Substitutions in a nanobody directed at CreB

The nanobody covers a surface toward the C-terminal end of a sequence from CreB, a transcriptional regulatory protein of Chloroflexota. A helix runs into a stretch of loops and a short helical turn, presenting hydrophobic side chains, exposed backbone and several charges.

Target sequence: MSHILLVEDNQGQADMIIHVLSASGYEVKHALRGLDGAKMARTDRPDLILMDFNLPDIDGRTLAMLLKKQLGDADAPPIVACTARVSANEKHIAKHFGCADFLGKPFTPEELLTVVGRFIPLPGDFKTERKNGDVGQNAR

Starting nanobody: QLQLVESGGGLVQAGGSLRLSCTASGSTFYMGWFRQGPGKEREFVAYISWTGFSTYYADSVKGRFTISRDNAKNTLYLQMNSLKSEDTAVYYCAARASPFVLTRVWGKGTRVTVSS

In silico complex, binder last:
Amino acid sequence: MSHILLVEDNQGQADMIIHVLSASGYEVKHALRGLDGAKMARTDRPDLILMDFNLPDIDGRTLAMLLKKQLGDADAPPIVACTARVSANEKHIAKHFGCADFLGKPFTPEELLTVVGRFIPLPGDFKTERKNGDVGQNAR
Amino acid sequence: QLQLVESGGGLVQAGGSLRLSCTASGSTFYMGWFRQGPGKEREFVAYISWTGFSTYYADSVKGRFTISRDNAKNTLYLQMNSLKSEDTAVYYCAARASPFVLTRVWGKGTRVTVSS
């Protein structure tokens, strides 16, 4: 099952991100703590990881390295750093720690969807199969 | 206004190879390949993300087909190796220009016929 893993300790911010992504059909699983997020990723591999660098239990840059190592560099899902306002220097540092991209807070729904869409498809647009309930078969 | 034009289809013997191309009239974001075989519903074949980071394949083509894209040329490719008769289909390029565009755009398709 395809999903996005969100690692964000602020429930209000997480709710907003989940709302935007879910409205486009993405399934989102949420961890409040970094190490819980790492466990979730190991147990049920996500297609993309959105994570804040300011987490209560682990520095997000360290977590990015852990996730890449844990999931295998070649097969690891893209990690997008989604965190408070940072310099261009910190964007470079995030990439160095294995993040595929960076999304600075605050961001718009458009910015969020654009960054995610660079890495994974919209649900339903490019799926391998659909079984029932897809009446759109007659929409040619 | 976005338009997609496929090319590279043709007649090929089983075990052979073809390379399909799809050129977009402008920048695209989501791009992939679908196909429709005789008497069948249109089915997903392959997808590649804008960055090339993620690729997805239907189980029936995994290991034999390779999707790629050249964003500077607005062009999507499908390298098809080890072709089988069940790969006979019209192959369609599909794209969505951004996550905010409600409608996918489809090309007219390019016919691939695999003879035994």

All structures and binding outcomes here are computed, not measured. Each design is built from and compared with the best so far, called the reference. Substitutions are always in the binder, and numbering is sequential along each chain, following no antibody scheme.

1. In a word, the prediction for p.Met31Trp with p.Phe53Arg is worse, and by a wide margin. In the reference, binder Met31 only grazes target Phe126, while binder Phe53 rests against target Pro77, Pro78 and Phe119. The variant has no reliable bound arrangement. A charge may suit that nonpolar patch poorly, although the bulky tryptophan could also be responsible.

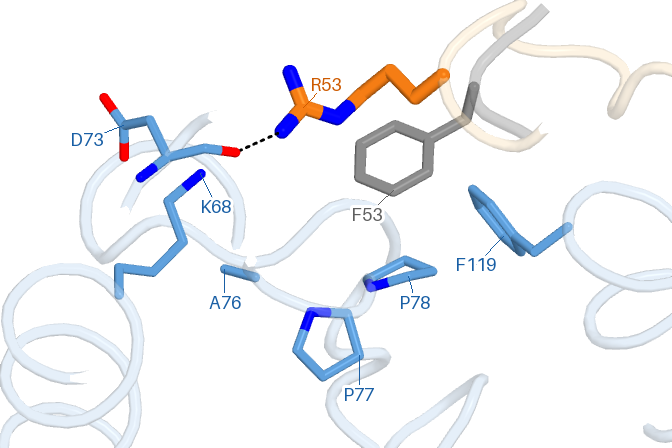
The p.Phe53Arg substitution, with the old side chain gray, the new one orange and target residues, including Pro77, Pro78 and Phe119, blue. The close-ups each come from a single predicted structure, whose polar contacts are dashed; only those that persist from model to model count as bonds in the text.

2. Put simply, p.Ser54Gly with p.Arg96Gln is predicted to make the nanobody hold far less tightly. Binder Ser54 hydrogen-bonds to the backbone of target Phe119, and binder Arg96 lies against target Leu122 while forming a salt bridge with Asp125. Glycine lacks the hydroxyl and glutamine the charge, so either loss may explain why the variant cannot be placed with confidence.

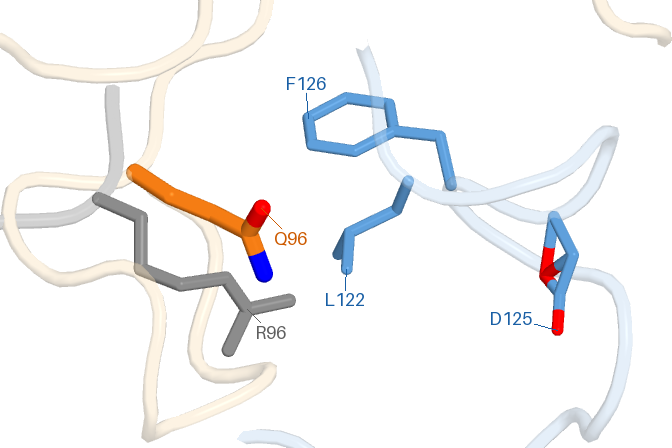
The p.Arg96Gln substitution beside target Leu122, Asp125 and Phe126.

3. Consider p.Ser49Phe with p.Phe53Tyr. The pair greatly harms predicted binding. Both original residues touch target Phe119, and binder Phe53 also meets target Pro77 and Pro78. No dependable complex emerges, but a new ring at position 49 could crowd this shared patch, and the tyrosine hydroxyl could be buried without a partner.

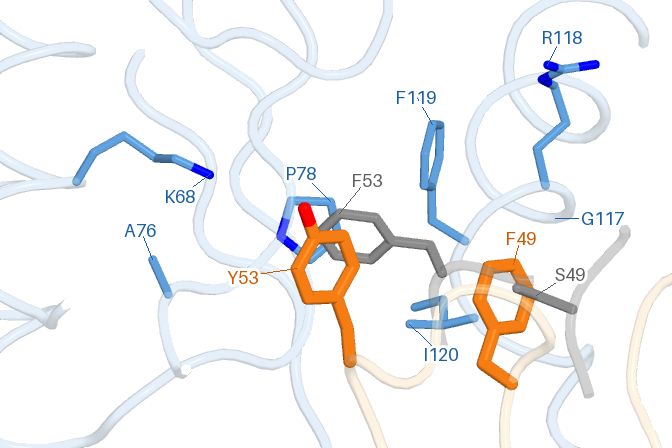
The p.Ser49Phe and p.Phe53Tyr substitutions near target Pro78, Arg118 and Phe119.

4. Summed up briefly, p.Gly32Met with p.Arg104Tyr is computed to be much worse. Binder Gly32 hardly reaches target Phe126, whereas binder Arg104 lies along target Asp125 and hydrogen-bonds to its backbone. The new contacts are uncertain. Tyrosine may fail to reproduce that bond, or methionine may not fit where there was no side chain.

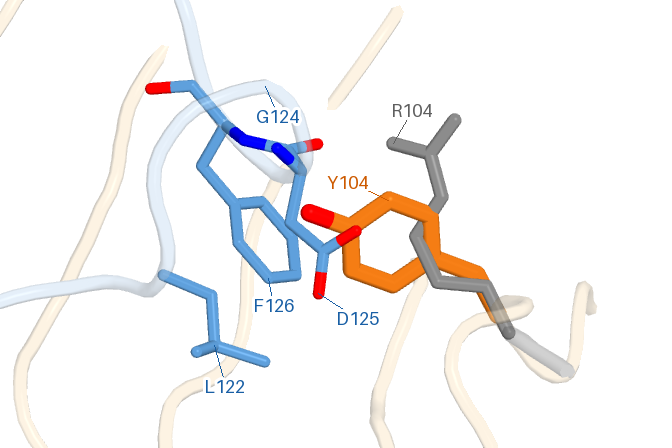
The p.Arg104Tyr substitution, overlaid on the reference pose, with target Gly124, Asp125 and Phe126.

5. In plain terms, p.Tyr47Phe with p.Pro99Asn loosens the predicted grip. Binder Tyr47 contacts target Pro121 and Phe126, and binder Pro99 sits on target Leu113. The variant lacks a trustworthy pose. Asparagine replaces a rigid, nonpolar contact with a more flexible, polar one, a plausible cost that cannot be separated from the loss of the tyrosine hydroxyl.

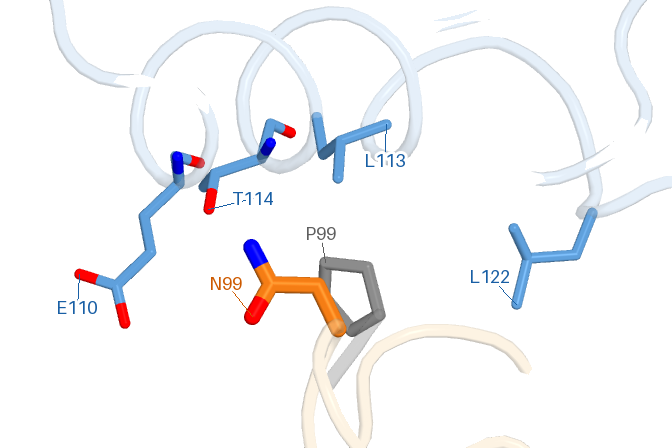
The p.Pro99Asn substitution, overlaid on the reference pose, near target Leu113 and Thr114.

6. Take p.Gly32Ala with p.Thr51Ile. Together they severely weaken modelled binding. Binder Gly32 is marginal to the interface, but binder Thr51 touches target Arg118 and Phe119 and bonds to the Arg118 backbone through both its main chain and its hydroxyl. Isoleucine keeps the branched shape without the hydroxyl, which may matter, though no well-defined complex is available to show it.

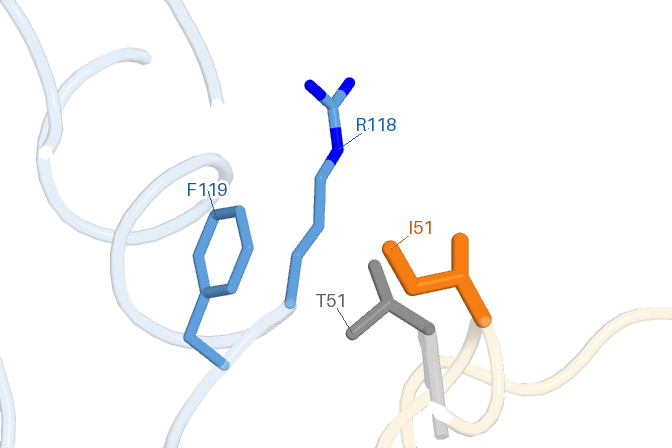
The p.Thr51Ile substitution beside target Arg118 and Phe119.

7. The short verdict on p.Tyr30Phe with p.Ser49Arg is far worse predicted binding. Binder Tyr30 spans target Gly117, Pro121, Leu122 and Phe126, and binder Ser49 abuts target Phe119. The variant's placement is unresolved. A long, charged arginine in the space of a serine is the more drastic change, but its share of the loss is not isolated.

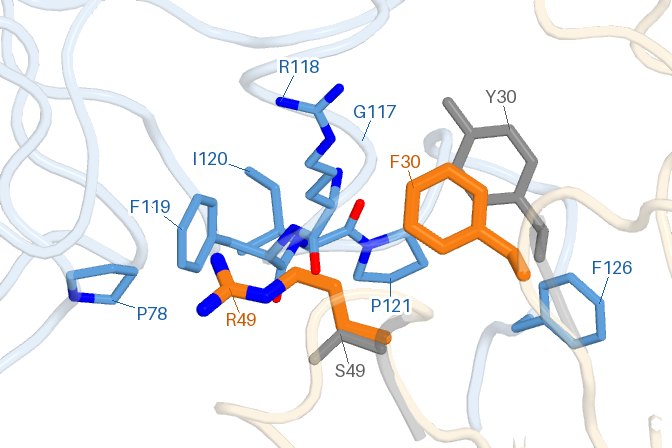
The p.Tyr30Phe and p.Ser49Arg substitutions, overlaid on the reference pose, with target Phe119, Pro121 and Phe126.

8. Put simply, p.Tyr30Val with p.Ser54Phe is predicted to make the nanobody hold more tightly. Binder Val30 touches target Asp125 in place of the tyrosine's broad footprint, and position 54 exchanges its hydrogen bond to target Phe119 for a ring against target Pro121. The pose shifts, adding packing of binder Arg96, Pro99 and Leu102 against target Asp125, Thr114 and Leu122, respectively. Binder Phe44 leaves target Lys127, binder Tyr56 leaves target Pro121, and binder Arg104 loses its backbone bond. Aromatic rings pair well with proline, which may contribute, but the gain belongs to both substitutions together. Both are carried forward in the new reference.

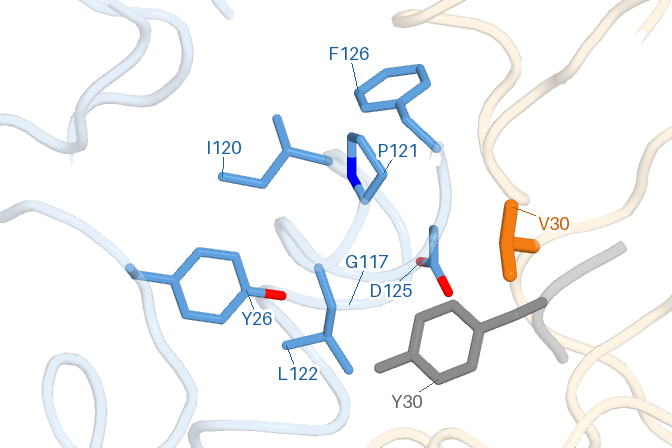
The p.Tyr30Val substitution among target Pro121, Leu122, Asp125 and Phe126.

9. Consider p.Phe53Met with p.Phe100Val. The pair sharply reduces predicted binding. In the reference, binder Phe53 meets target Pro78 and Phe119, and binder Phe100 lies against target Glu110 and Leu113. Both replacements are hydrophobic, yet no convincing complex results, suggesting that shape or reach matters at one or both sites.

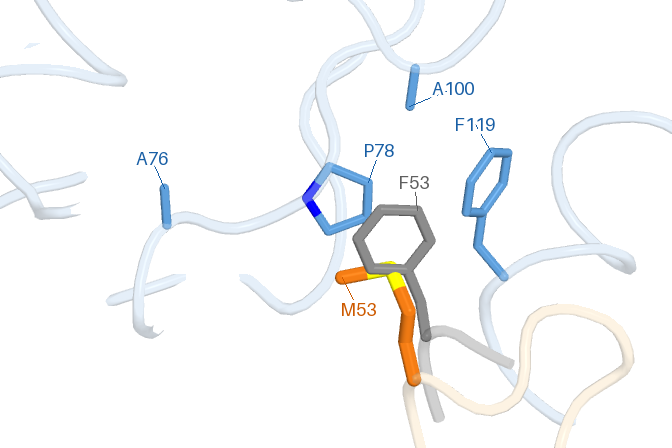
The p.Phe53Met substitution near target Pro78, Ala100 and Phe119.

10. In brief, the prediction for p.Arg96Lys with p.Phe100Tyr is much worse. Binder Arg96 contacts target Leu122 and pairs with Asp125, while binder Phe100 covers target Glu110 and Leu113. Lysine retains the charge but lacks arginine's flat, multiply bonding head, and tyrosine adds a hydroxyl. With the variant's geometry in doubt, the contacts do not explain so large an effect from such conservative changes.

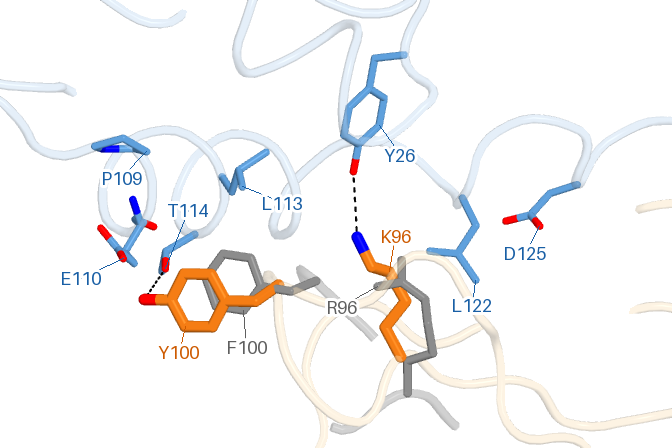
The p.Phe100Tyr and p.Arg96Lys substitutions with target Glu110, Leu113, Leu122 and Asp125.

11. In plain terms, p.Trp50Arg with p.Phe53Arg is expected to make binding far looser. Binder Trp50 leans on target Arg118 and shares a backbone hydrogen bond with it, while binder Phe53 occupies the patch at target Pro78 and Phe119. The variant finds no clear position. One new positive charge may repel target Arg118, and the other would face nonpolar surroundings.

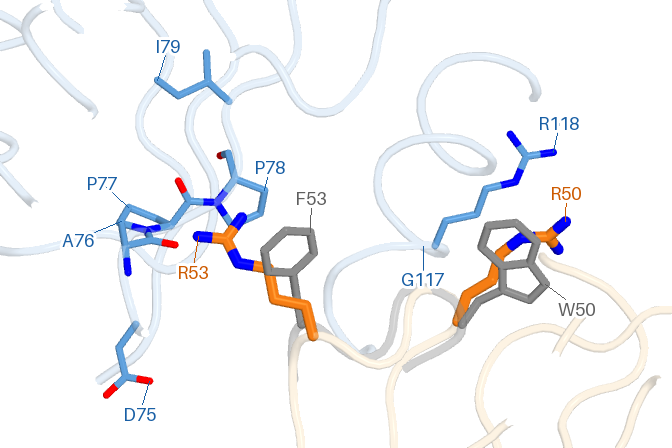
The p.Phe53Arg and p.Trp50Arg substitutions, overlaid on the reference pose, near target Pro77, Pro78 and Arg118.

12. Take p.Phe29Tyr with p.Arg96Pro. Together they badly impair computed binding. Binder Phe29 lies on the target helix at Thr114, Gly117 and Arg118, and binder Arg96 supplies the salt bridge to target Asp125. No new contacts can be assigned securely. Proline cannot form that bridge and may distort the binding loop, while the effect of the added hydroxyl remains unknown.

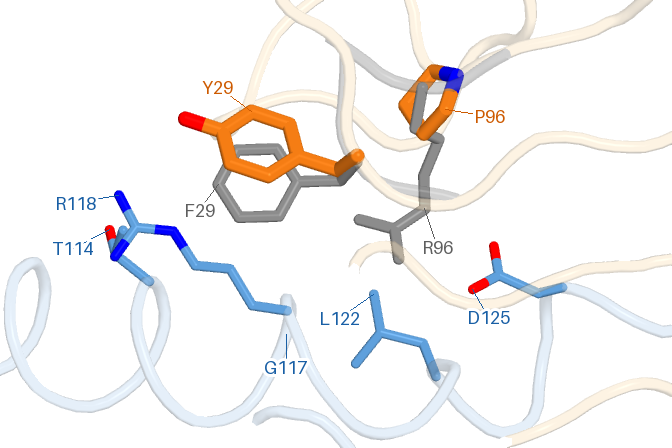
The p.Phe29Tyr and p.Arg96Pro substitutions, overlaid on the reference pose, with target Thr114, Arg118 and Asp125.

13. The short verdict on p.Phe54Tyr with p.Pro99Trp is a far worse prediction. Binder Phe54 rests on target Pro121, and binder Pro99 on target Thr114. The variant yields no credible pose. Tryptophan may be too large to sit against the helix, or the loop may need proline's rigidity, so tyrosine at position 54 is not necessarily at fault.

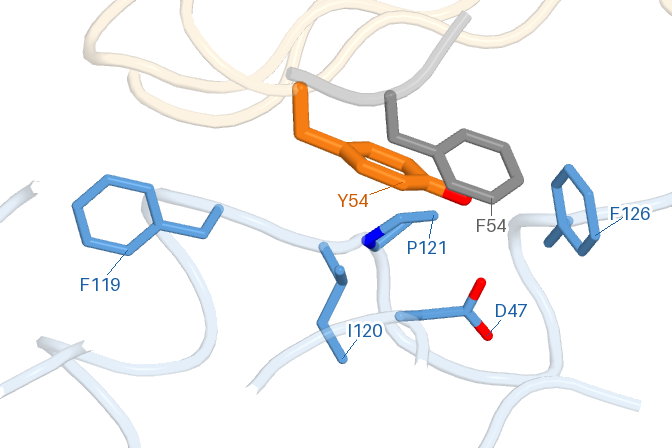
The p.Phe54Tyr substitution beside target Asp47, Ile120, Pro121 and Phe126.

14. Put simply, p.Phe53Glu with p.Phe54Val leaves the modelled hold much weaker. The neighbouring binder rings cover target Pro78, Phe119 and Pro121 between them. Glutamate is costly to strip of water against such a surface, and valine offers less area than a ring. Either could account for the absence of a well-defined complex.

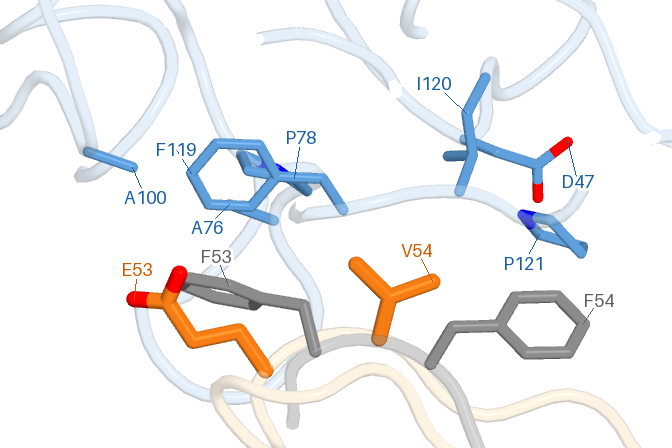
The p.Phe54Val and p.Phe53Glu substitutions near target Pro78, Phe119 and Pro121.

15. Consider p.Tyr47Trp with p.Leu102Val. The pair greatly harms predicted binding. Binder Tyr47 meets target Pro121 and Phe126, and binder Leu102 reaches target Leu122 and Gly124. How the variant would sit is unclear. The larger ring may crowd its site, while the shorter valine may fall short of the leucine's partners.

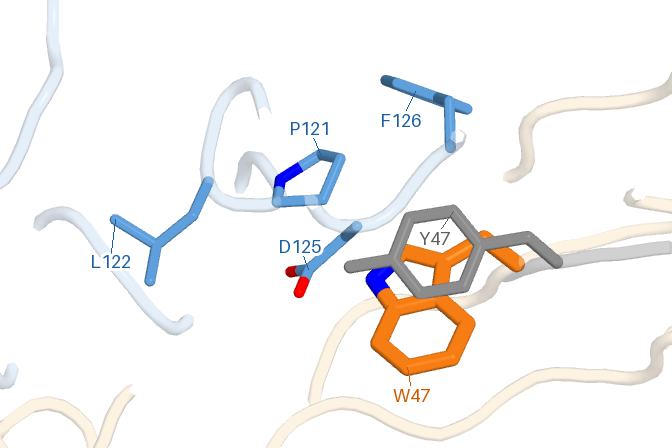
The p.Tyr47Trp substitution with target Pro121, Leu122, Asp125 and Phe126.

16. Summed up briefly, p.Phe54Ser with p.Phe100Gly is computed to be far worse. The substitutions remove one ring from target Pro121 and another from target Glu110 and Leu113, and no reliable arrangement remains. Lost packing is a likely cause, perhaps compounded by the flexibility that glycine gives a loop.

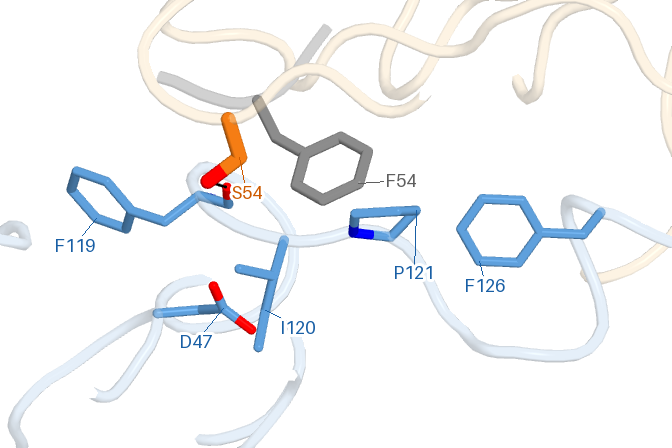
The p.Phe54Ser substitution near target Phe119, Ile120 and Pro121.

17. In plain terms, p.Tyr47Val with p.Phe100Arg is predicted to make the nanobody hold far more tightly. Binder Arg100 keeps the contact with target Leu113 and forms a salt bridge with Glu110, whose charge phenylalanine could not match. Binder Val47 retains target Phe126 but releases Pro121. The pose shifts, bringing binder Val30 onto target Pro121 and binder Phe34 and Arg42 onto target Thr128. The charge pair and the room left by the smaller side chain may both help, though neither is tested alone. Both substitutions are kept.

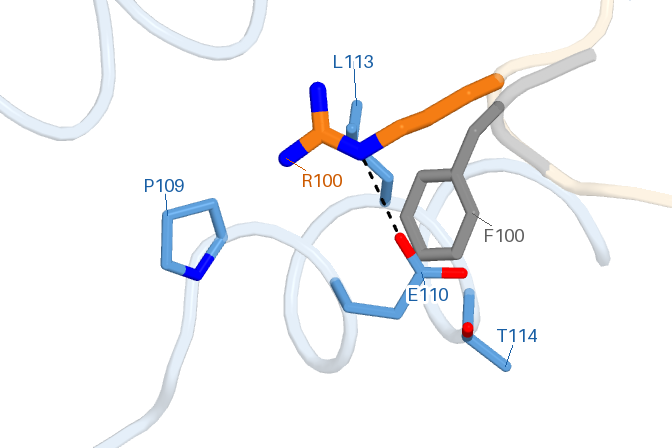
The p.Phe100Arg substitution beside target Pro109, Glu110, Leu113 and Thr114.

Design 17 ranks highest in the series, with predicted binding far better than that of the starting nanobody. It carries p.Tyr30Val, p.Tyr47Val, p.Ser54Phe and p.Phe100Arg.

Final nanobody: QLQLVESGGGLVQAGGSLRLSCTASGSTFVMGWFRQGPGKEREFVAVISWTGFFTYYADSVKGRFTISRDNAKNTLYLQMNSLKSEDTAVYYCAARASPRVLTRVWGKGTRVTVSS

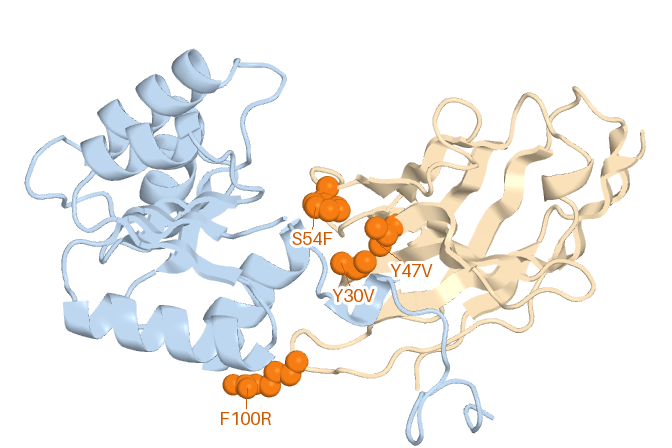
The whole final complex, with the target pale blue, the binder pale orange and the side chains that differ from the start as orange spheres.

The predictions favor a nonpolar centre flanked by matched charges, although paired substitutions make every single-position preference an inference. In the best design, aromatic side chains carry much of the packing: binder Phe29 and Trp50 on the helix around target Arg118, binder Phe53 on target Pro78, Ala100 and Phe119, and binder Phe54 on target Asp47, Ile120, Pro121 and Phe126. Compact valines suit binder positions 30 and 47, beside target Pro121 and Phe126, and binder Phe34, Phe44 and Tyr56 also gather around the latter. Small hydroxyl residues at binder positions 49 and 51 bond to the target backbone at Phe119 and Arg118, and proline at binder position 99 fits against target Leu113 and Thr114.

Around this centre, the predictions favor arginine at binder positions 96 and 100, paired with target Asp125 and Glu110, and at position 104, where it bonds to the target backbone at Gly124, Asp125 and Lys127. The changes to avoid, each seen only in designs predicted to bind less well, include replacing binder Phe53 or Arg96 even conservatively, adding bulk at binder positions 32 or 49, and giving up the proline at position 99.